Student: An arginine on one of the target's helices stands out, a positive charge beside a hydrophobic patch. The target is an HD domain-containing protein from an Actinomycetota bacterium, and the binder is a nanobody, numbered sequentially.

Target: MLKKVQHLYRRWKAMGEGLGTVVPDDVAMTKGLLSDAEFGLWRAMSSADQVHSLQVLHIFEQLVPDATRDEKSAALLHDVAKAISPMSRMARSVATIGSFRRERWRWYRQHEVMAVEVLQRVGSSQRTIELVRRSAQDVVALRLYEADDSV

Starting nanobody: DVQLVESGGGLVQPGGSLRLSCAYSGSLSPISFLDWYRQAPGKERELVAGILYIGGYYADSTNYADSVKGRFTISRDSAKNTVYLQMNSLKPEDTAVYYCNARAYTPGGPYDYWGQGTQVTVSS

Modelled complex:
Amino acid sequence: MLKKVQHLYRRWKAMGEGLGTVVPDDVAMTKGLLSDAEFGLWRAMSSADQVHSLQVLHIFEQLVPDATRDEKSAALLHDVAKAISPMSRMARSVATIGSFRRERWRWYRQHEVMAVEVLQRVGSSQRTIELVRRSAQDVVALRLYEADDSV
Amino acid sequence: DVQLVESGGGLVQPGGSLRLSCAYSGSLSPISFLDWYRQAPGKERELVAGILYIGGYYADSTNYADSVKGRFTISRDSAKNTVYLQMNSLKPEDTAVYYCNARAYTPGGPYDYWGQGTQVTVSS
């Protein structure tokens, strides 16, 4: 399973790396999948985070072809808190260094709480929320986590 | 920092209406909570109505305490940096100090900004 996920990610990355952007068909598909409020959250994410979320969804759909709408929504929204108040790429690197690491690590570790809070306020399903916070341990959840971890 | 100033409180008869305003200053995150809370004497502060501000791109998400649904409406005017609470069909149990709250996400974690509060009194 891990080899398949890594292969799918490498193939997806190779196909999309030259473009690196969200195309109109992706936006239309995402709008059809998410509620209006959830779509608003996704559109507030950076272009890079939107692309990342689509890569995760693509891999997840290959691993779980019969995934529900709520499960696919979790793939799209799993990093929403990081996008709302992003720790920059440099700040994430600095977060592993000494005393600054503890303060920045607290923020980094709080992203799950932030995502849950935001998703609750927009009315996301219990299933979507539990997958974003990684509290579910069923086979479908584990496949989503594998897809997310490979990207 | 975000600063919040409430206005529009006062004395009103049961069944009457008031509109509270919360003017905010400073920069909000692209996604922010803008909420009204209230606190009656001897009680804990409780959420009344909330609005999730999404960067001006899409419709806001709103929610309400069960006790005010159908009577209160929260709205936002982004051009004026103001959140409103329209309170209709007021009851004596709505008597409280009403607070505006903004939640911002900082490197140190989420931080709540509070206004000073505005008194609403519903009495015959």

Tutor: That is the target's Arg121, which forms a salt bridge with binder Asp35. Binder Arg103 likewise pairs with target Glu117. All structures and binding changes here are computed, with nothing measured in a lab. Each trial is compared with the parent, the best design so far.

Student: What is the expected outcome of P30R/G108H?

Tutor: Binding is predicted to improve, so both edits stay. In CDR1, Pro30 only grazes target Ile84, whereas Arg30 hydrogen-bonds to the backbone of target Ala44. In CDR3, His108 brushes target Gln110 just as glycine does. The new bond may help, but the pose also shifts, so credit is uncertain.

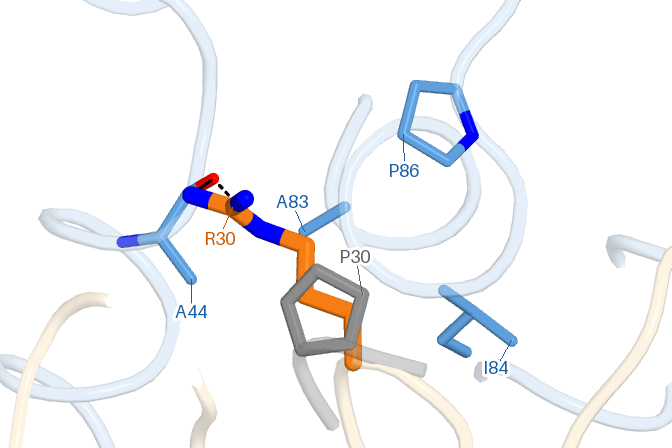
P30R near target Ala44 and Ile84, with the old side chain gray, the new one orange and target residues blue. Throughout, dashed lines are the polar contacts of just the one model drawn; some don't hold up in repeat predictions, and the text doesn't count them.

Student: What does A59F/P107Y do to affinity?

Tutor: Raises it, in the prediction, and both carry forward. CDR2's Ala59 has no steady contact, while Phe59 lies against target Ala37 and Gly40. CDR3's Pro107 only skims the surface, while Tyr107 packs on target Met87, Ala91 and Trp107 and makes a backbone hydrogen bond to Ser85. Both rings plausibly cover unused surface.

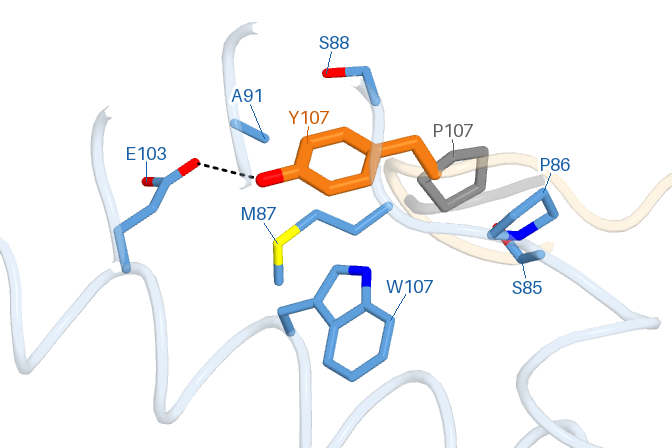
P107Y beside target Ser85, Met87, Ala91 and Trp107.

Student: Would dropping F33A/Y105F mean missing a better binder?

Tutor: No, predicted binding declines sharply. CDR1's Phe33 covers target Val118, Arg121 and Val122, but alanine hardly reaches Arg121. In CDR3, Tyr105 packs on target Ile84, Met114, Glu117 and Val118 and hydrogen-bonds to Glu117. Here Phe105 keeps only the Met114 and Glu117 packing.

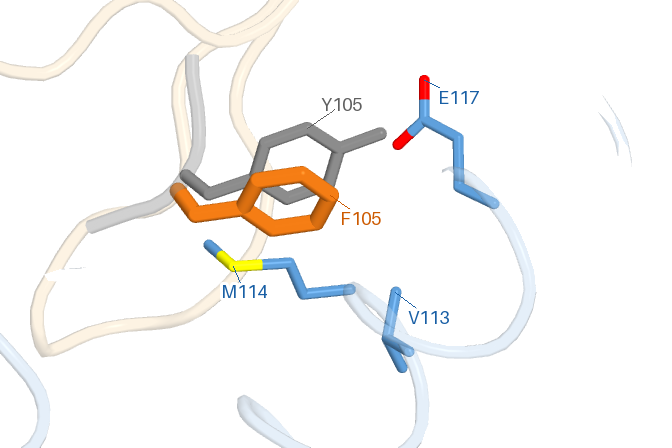
Y105F near target Met114 and Glu117, with the old binder laid onto the new pose.

Student: Does G55P/Y105F compromise binding?

Tutor: Yes, it is predicted to. Phe105 keeps tyrosine's packing but cannot hydrogen-bond to target Glu117. Neither residue at binder position 55 makes steady contact, though proline might strain CDR2. Either edit could be responsible.

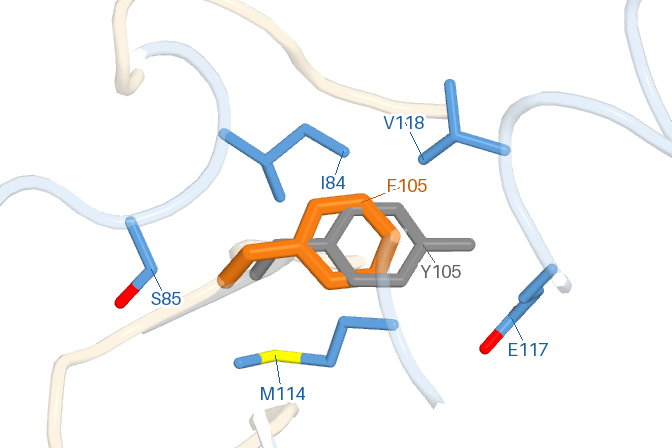
Y105F among target Ile84, Met114, Glu117 and Val118.

Student: What should I expect from D35G/F59S/Y105I?

Tutor: Greatly diminished binding is predicted. The variant has no reliable pose, so its contacts are unknown. The edits remove the charge that pairs with target Arg121 and the rings that cover target Gly40 and Met114, perhaps too much support at once.

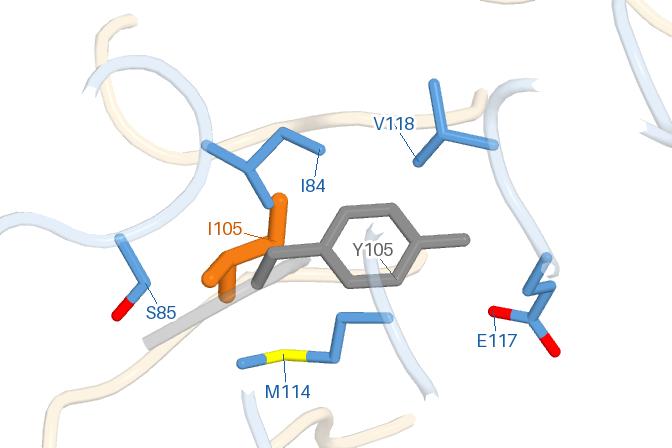
Y105I near target Ile84, Met114 and Glu117, with the variant laid onto the parent's pose.

Student: How does F33A/G109A affect affinity?

Tutor: It greatly reduces predicted affinity. Ala33 touches target Arg121 but gives up Val118 and Val122, and binder Ile31 loses target Leu41. CDR3's position 109 is marginal with either residue. Both trials containing F33A fare badly, suggesting that the ring matters, though neither isolates it.

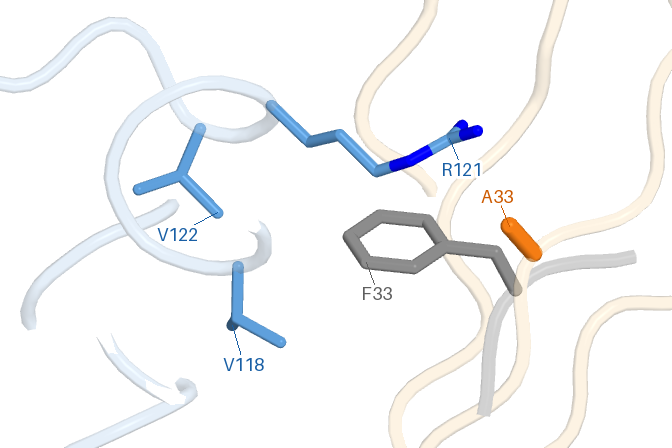
F33A facing target Val118, Arg121 and Val122.

Student: If I skip D35E/Y57R/F59M, do I miss a better binder?

Tutor: No, modelled binding declines. Glu35 preserves the salt bridge to target Arg121. CDR2's Tyr57 brushes target Arg43, while Arg57 finds no steady partner. Met59 keeps target Ala37 but loses Gly40, which may suit a flat ring better. Binder Asp60 also comes near target Asp36, a possible repulsion.

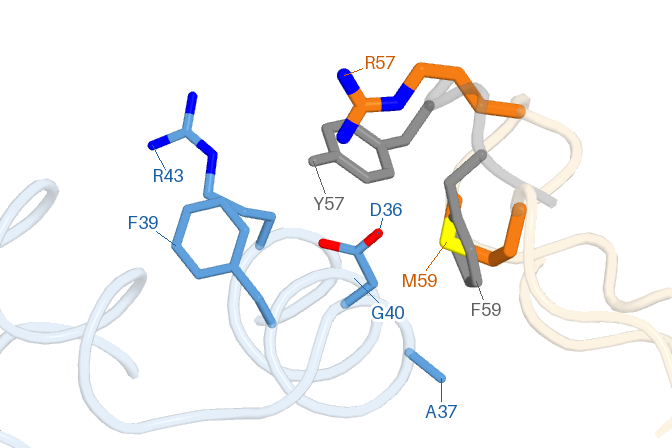
F59M and Y57R near target Ala37, Gly40 and Arg43.

Student: Is F59Y/Y105W expected to weaken binding relative to the parent?

Tutor: Yes, according to the prediction. Tyr59 trades target Gly40 for Asp36. Trp105 picks up target Ser85 but loses Glu117 entirely, and binder Tyr107 parts from target Trp107. The larger side chains may fit less neatly.

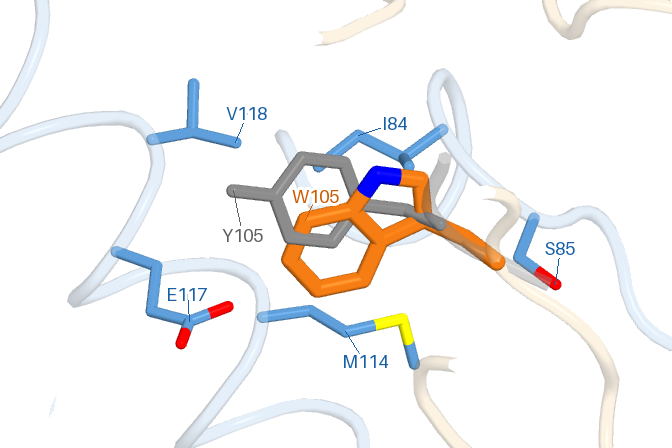
Y105W among target Ile84, Ser85, Met114, Glu117 and Val118.

Student: What is the likely result of F33R/R103K/Y107D?

Tutor: Binding is predicted to be much weaker, with no dependable pose to inspect. Going by the parent, Arg33 would bring positive charge toward target Arg121, and Asp107 would replace a ring against target Met87 and Trp107. Lys103 keeps the charge that target Glu117 attracts.

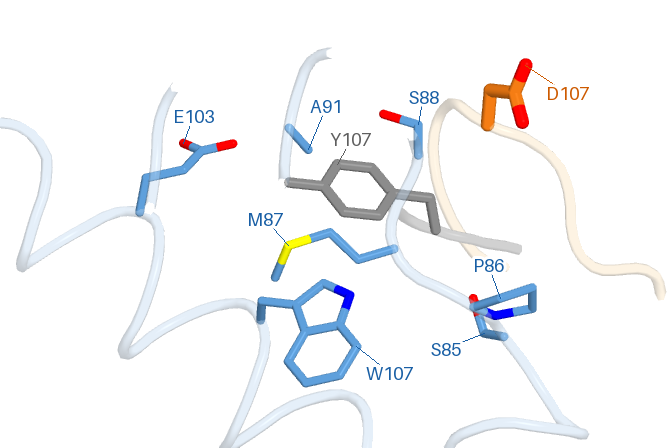
Y107D near target Ser85, Met87 and Trp107, with the variant laid onto the parent's pose.

Student: What does Y57Q/R103L/Y105F do to affinity?

Tutor: Reduces it steeply, as modelled. Leu103 loses arginine's salt bridge and packing with target Glu117. Phe105 also leaves Glu117, while holding the hydrophobic patch, and Gln57 has no steady contact. Depriving that carboxylate of both polar partners is a plausible cause.

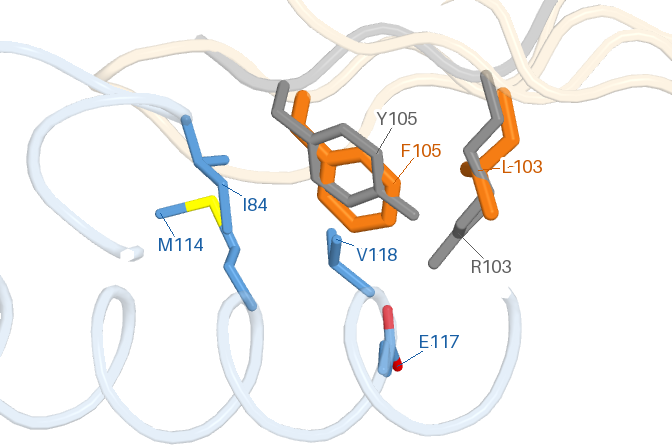
Y105F and R103L near target Ile84, Met114, Glu117 and Val118.

Student: Would leaving out F33Y/Y105F cost me a better binder?

Tutor: No, binding is expected to fall. Tyr33 keeps target Arg121 and gains Glu117 but leaves Val118 and Val122, perhaps because its hydroxyl suits valines poorly. Phe105 retains the packing without the hydrogen bond.

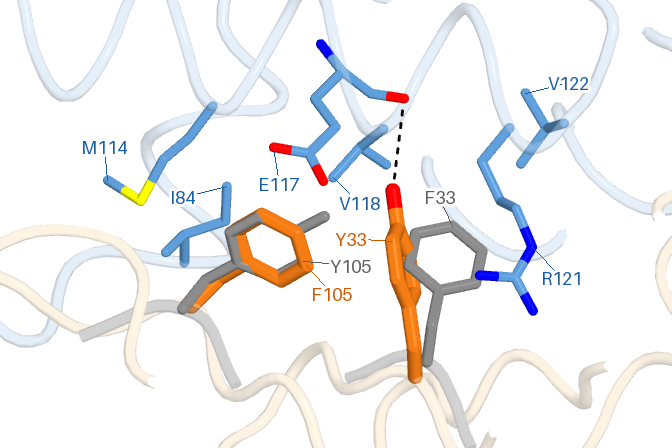
Y105F and F33Y near target Met114, Glu117, Val118, Arg121 and Val122.

Student: Does Y57D/A104L/Y105F compromise binding?

Tutor: No, it is a predicted improvement and becomes the parent. Asp57 loses tyrosine's faint touch on target Arg43, and CDR3's Leu104, like alanine, makes no steady contact. Phe105 keeps the packing, so the hydrogen bond is dispensable here. Elsewhere, binder Ile31, Phe33 and Leu52 gain target Val118, Glu117 and Val122, respectively. The loops may settle better, but the edited residues' own contacts don't explain the gain.

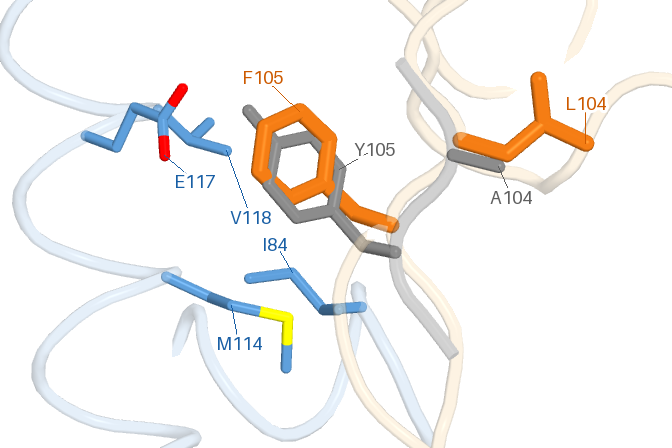
Y105F and A104L near target Ile84, Met114, Glu117 and Val118.

Student: What is the expected outcome of L52I/I54L/P110D?

Tutor: The prediction is far poorer binding. In CDR2, Ile52 matches leucine's contacts with target Arg121 and Val122, but Leu54 keeps only target Gly40, losing Leu41. CDR3's Pro110 rests on target Met114, whereas Asp110 sits near Glu117. Repulsion may be why binder Phe33 and Phe105 also lose Glu117.

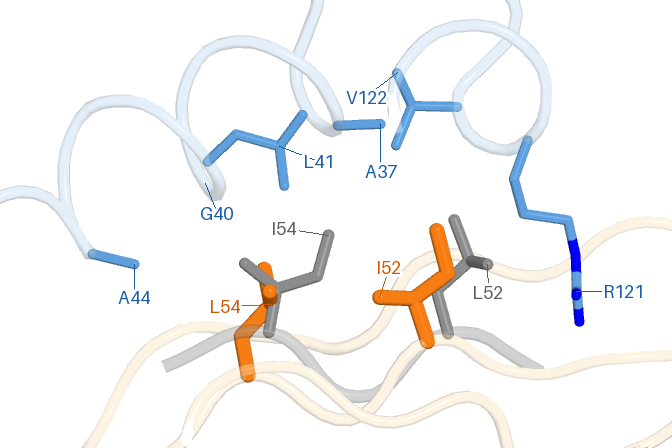
I54L and L52I near target Gly40, Leu41, Arg121 and Val122.

Student: What happens to affinity with G50E/R103K?

Tutor: Predicted affinity drops. CDR2's Gly50 hardly touches target Arg121, while Glu50 forms a salt bridge with it. Lys103 still pairs with target Glu117 but lacks arginine's packing. Binder Phe33 loses Glu117 too, and binder Tyr107 loses target Met87. The extra ion pair apparently cannot offset the poorer fit.

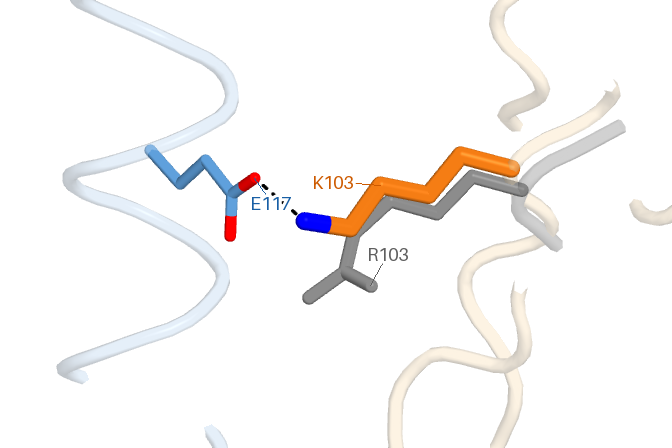
R103K beside target Glu117.

Student: Would I miss a better binder by dropping I54V/F105N?

Tutor: No, computed binding declines, and the pose shifts. Val54 touches target Ala44 instead of Gly40 and Leu41. Asn105 hydrogen-bonds to target His111 and the Ile84 backbone, and still packs on Ile84 and Met114, but loses Glu117 and Val118. Those bonds seem a poor exchange for hydrophobic coverage.

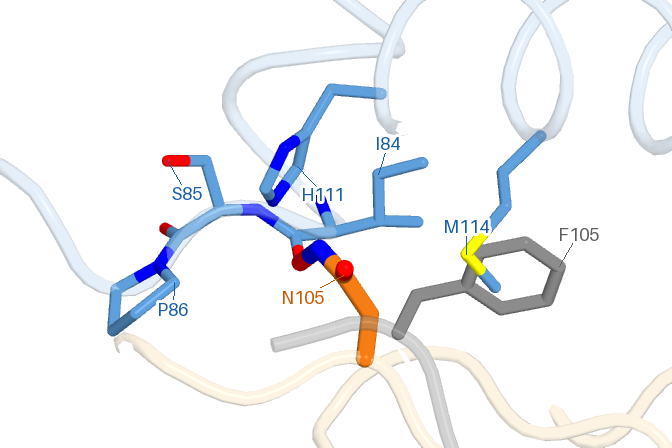
F105N near target Ile84, His111 and Met114, with the old binder laid onto the new pose.

Student: Does R30P/D35R/Y107P compromise binding?

Tutor: Yes, severely, in the prediction. Pro30 loses the hydrogen bond to target Ala44. Arg35 faces target Arg121 with like charge instead of a salt bridge. Pro107 only grazes target Ser85 and Trp107 and leaves Met87. Each loss could contribute.

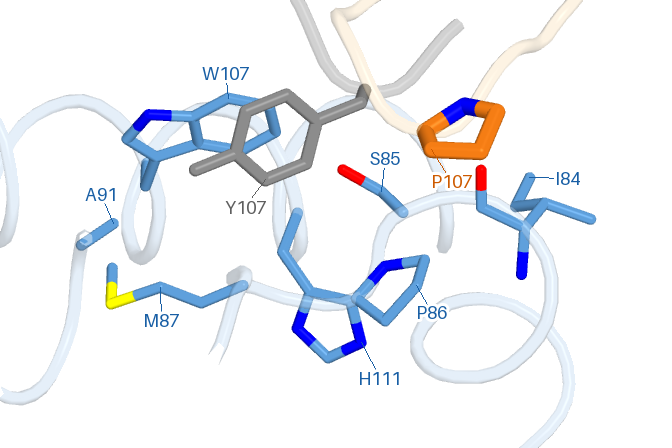
Y107P near target Ser85, Met87 and Trp107.

Student: Which design comes out best overall?

Tutor: The one carrying P30R/Y57D/A59F/A104L/Y105F/P107Y/G108H. It is predicted to bind far better than the start, with a confidently modelled interface.

Final nanobody: DVQLVESGGGLVQPGGSLRLSCAYSGSLSRISFLDWYRQAPGKERELVAGILYIGGDYFDSTNYADSVKGRFTISRDSAKNTVYLQMNSLKPEDTAVYYCNARLFTYHGPYDYWGQGTQVTVSS

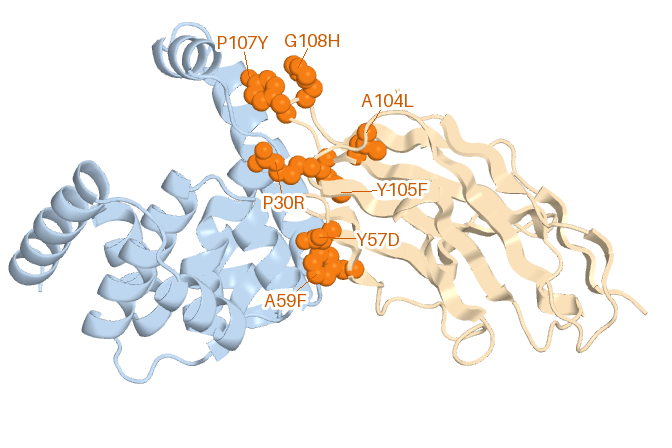
The final complex, with the target pale blue, the binder pale orange and side chains that differ from the start as orange spheres.

Student: What does this target want from a binder?

Tutor: The predictions favor broad hydrophobic packing with matched charges, though no edit appears alone. They favor binder Phe33 over target Val118 and Arg121, Phe or Tyr at 105 over target Ile84 and Met114, Tyr107 against target Met87 and Trp107, and Phe59 over target Ala37 and Gly40. Binder Ile31, Leu52, Ile54 and Pro110 fill in around those rings.

For polar contacts, they favor binder Asp35 opposite target Arg121, binder Arg103 opposite target Glu117, and binder Arg30 reaching the target's Ala44 backbone. They disfavor shrinking the rings, enlarging them beyond these choices, placing like charges near Glu117 or Arg121, and sacrificing packing for an extra polar bond.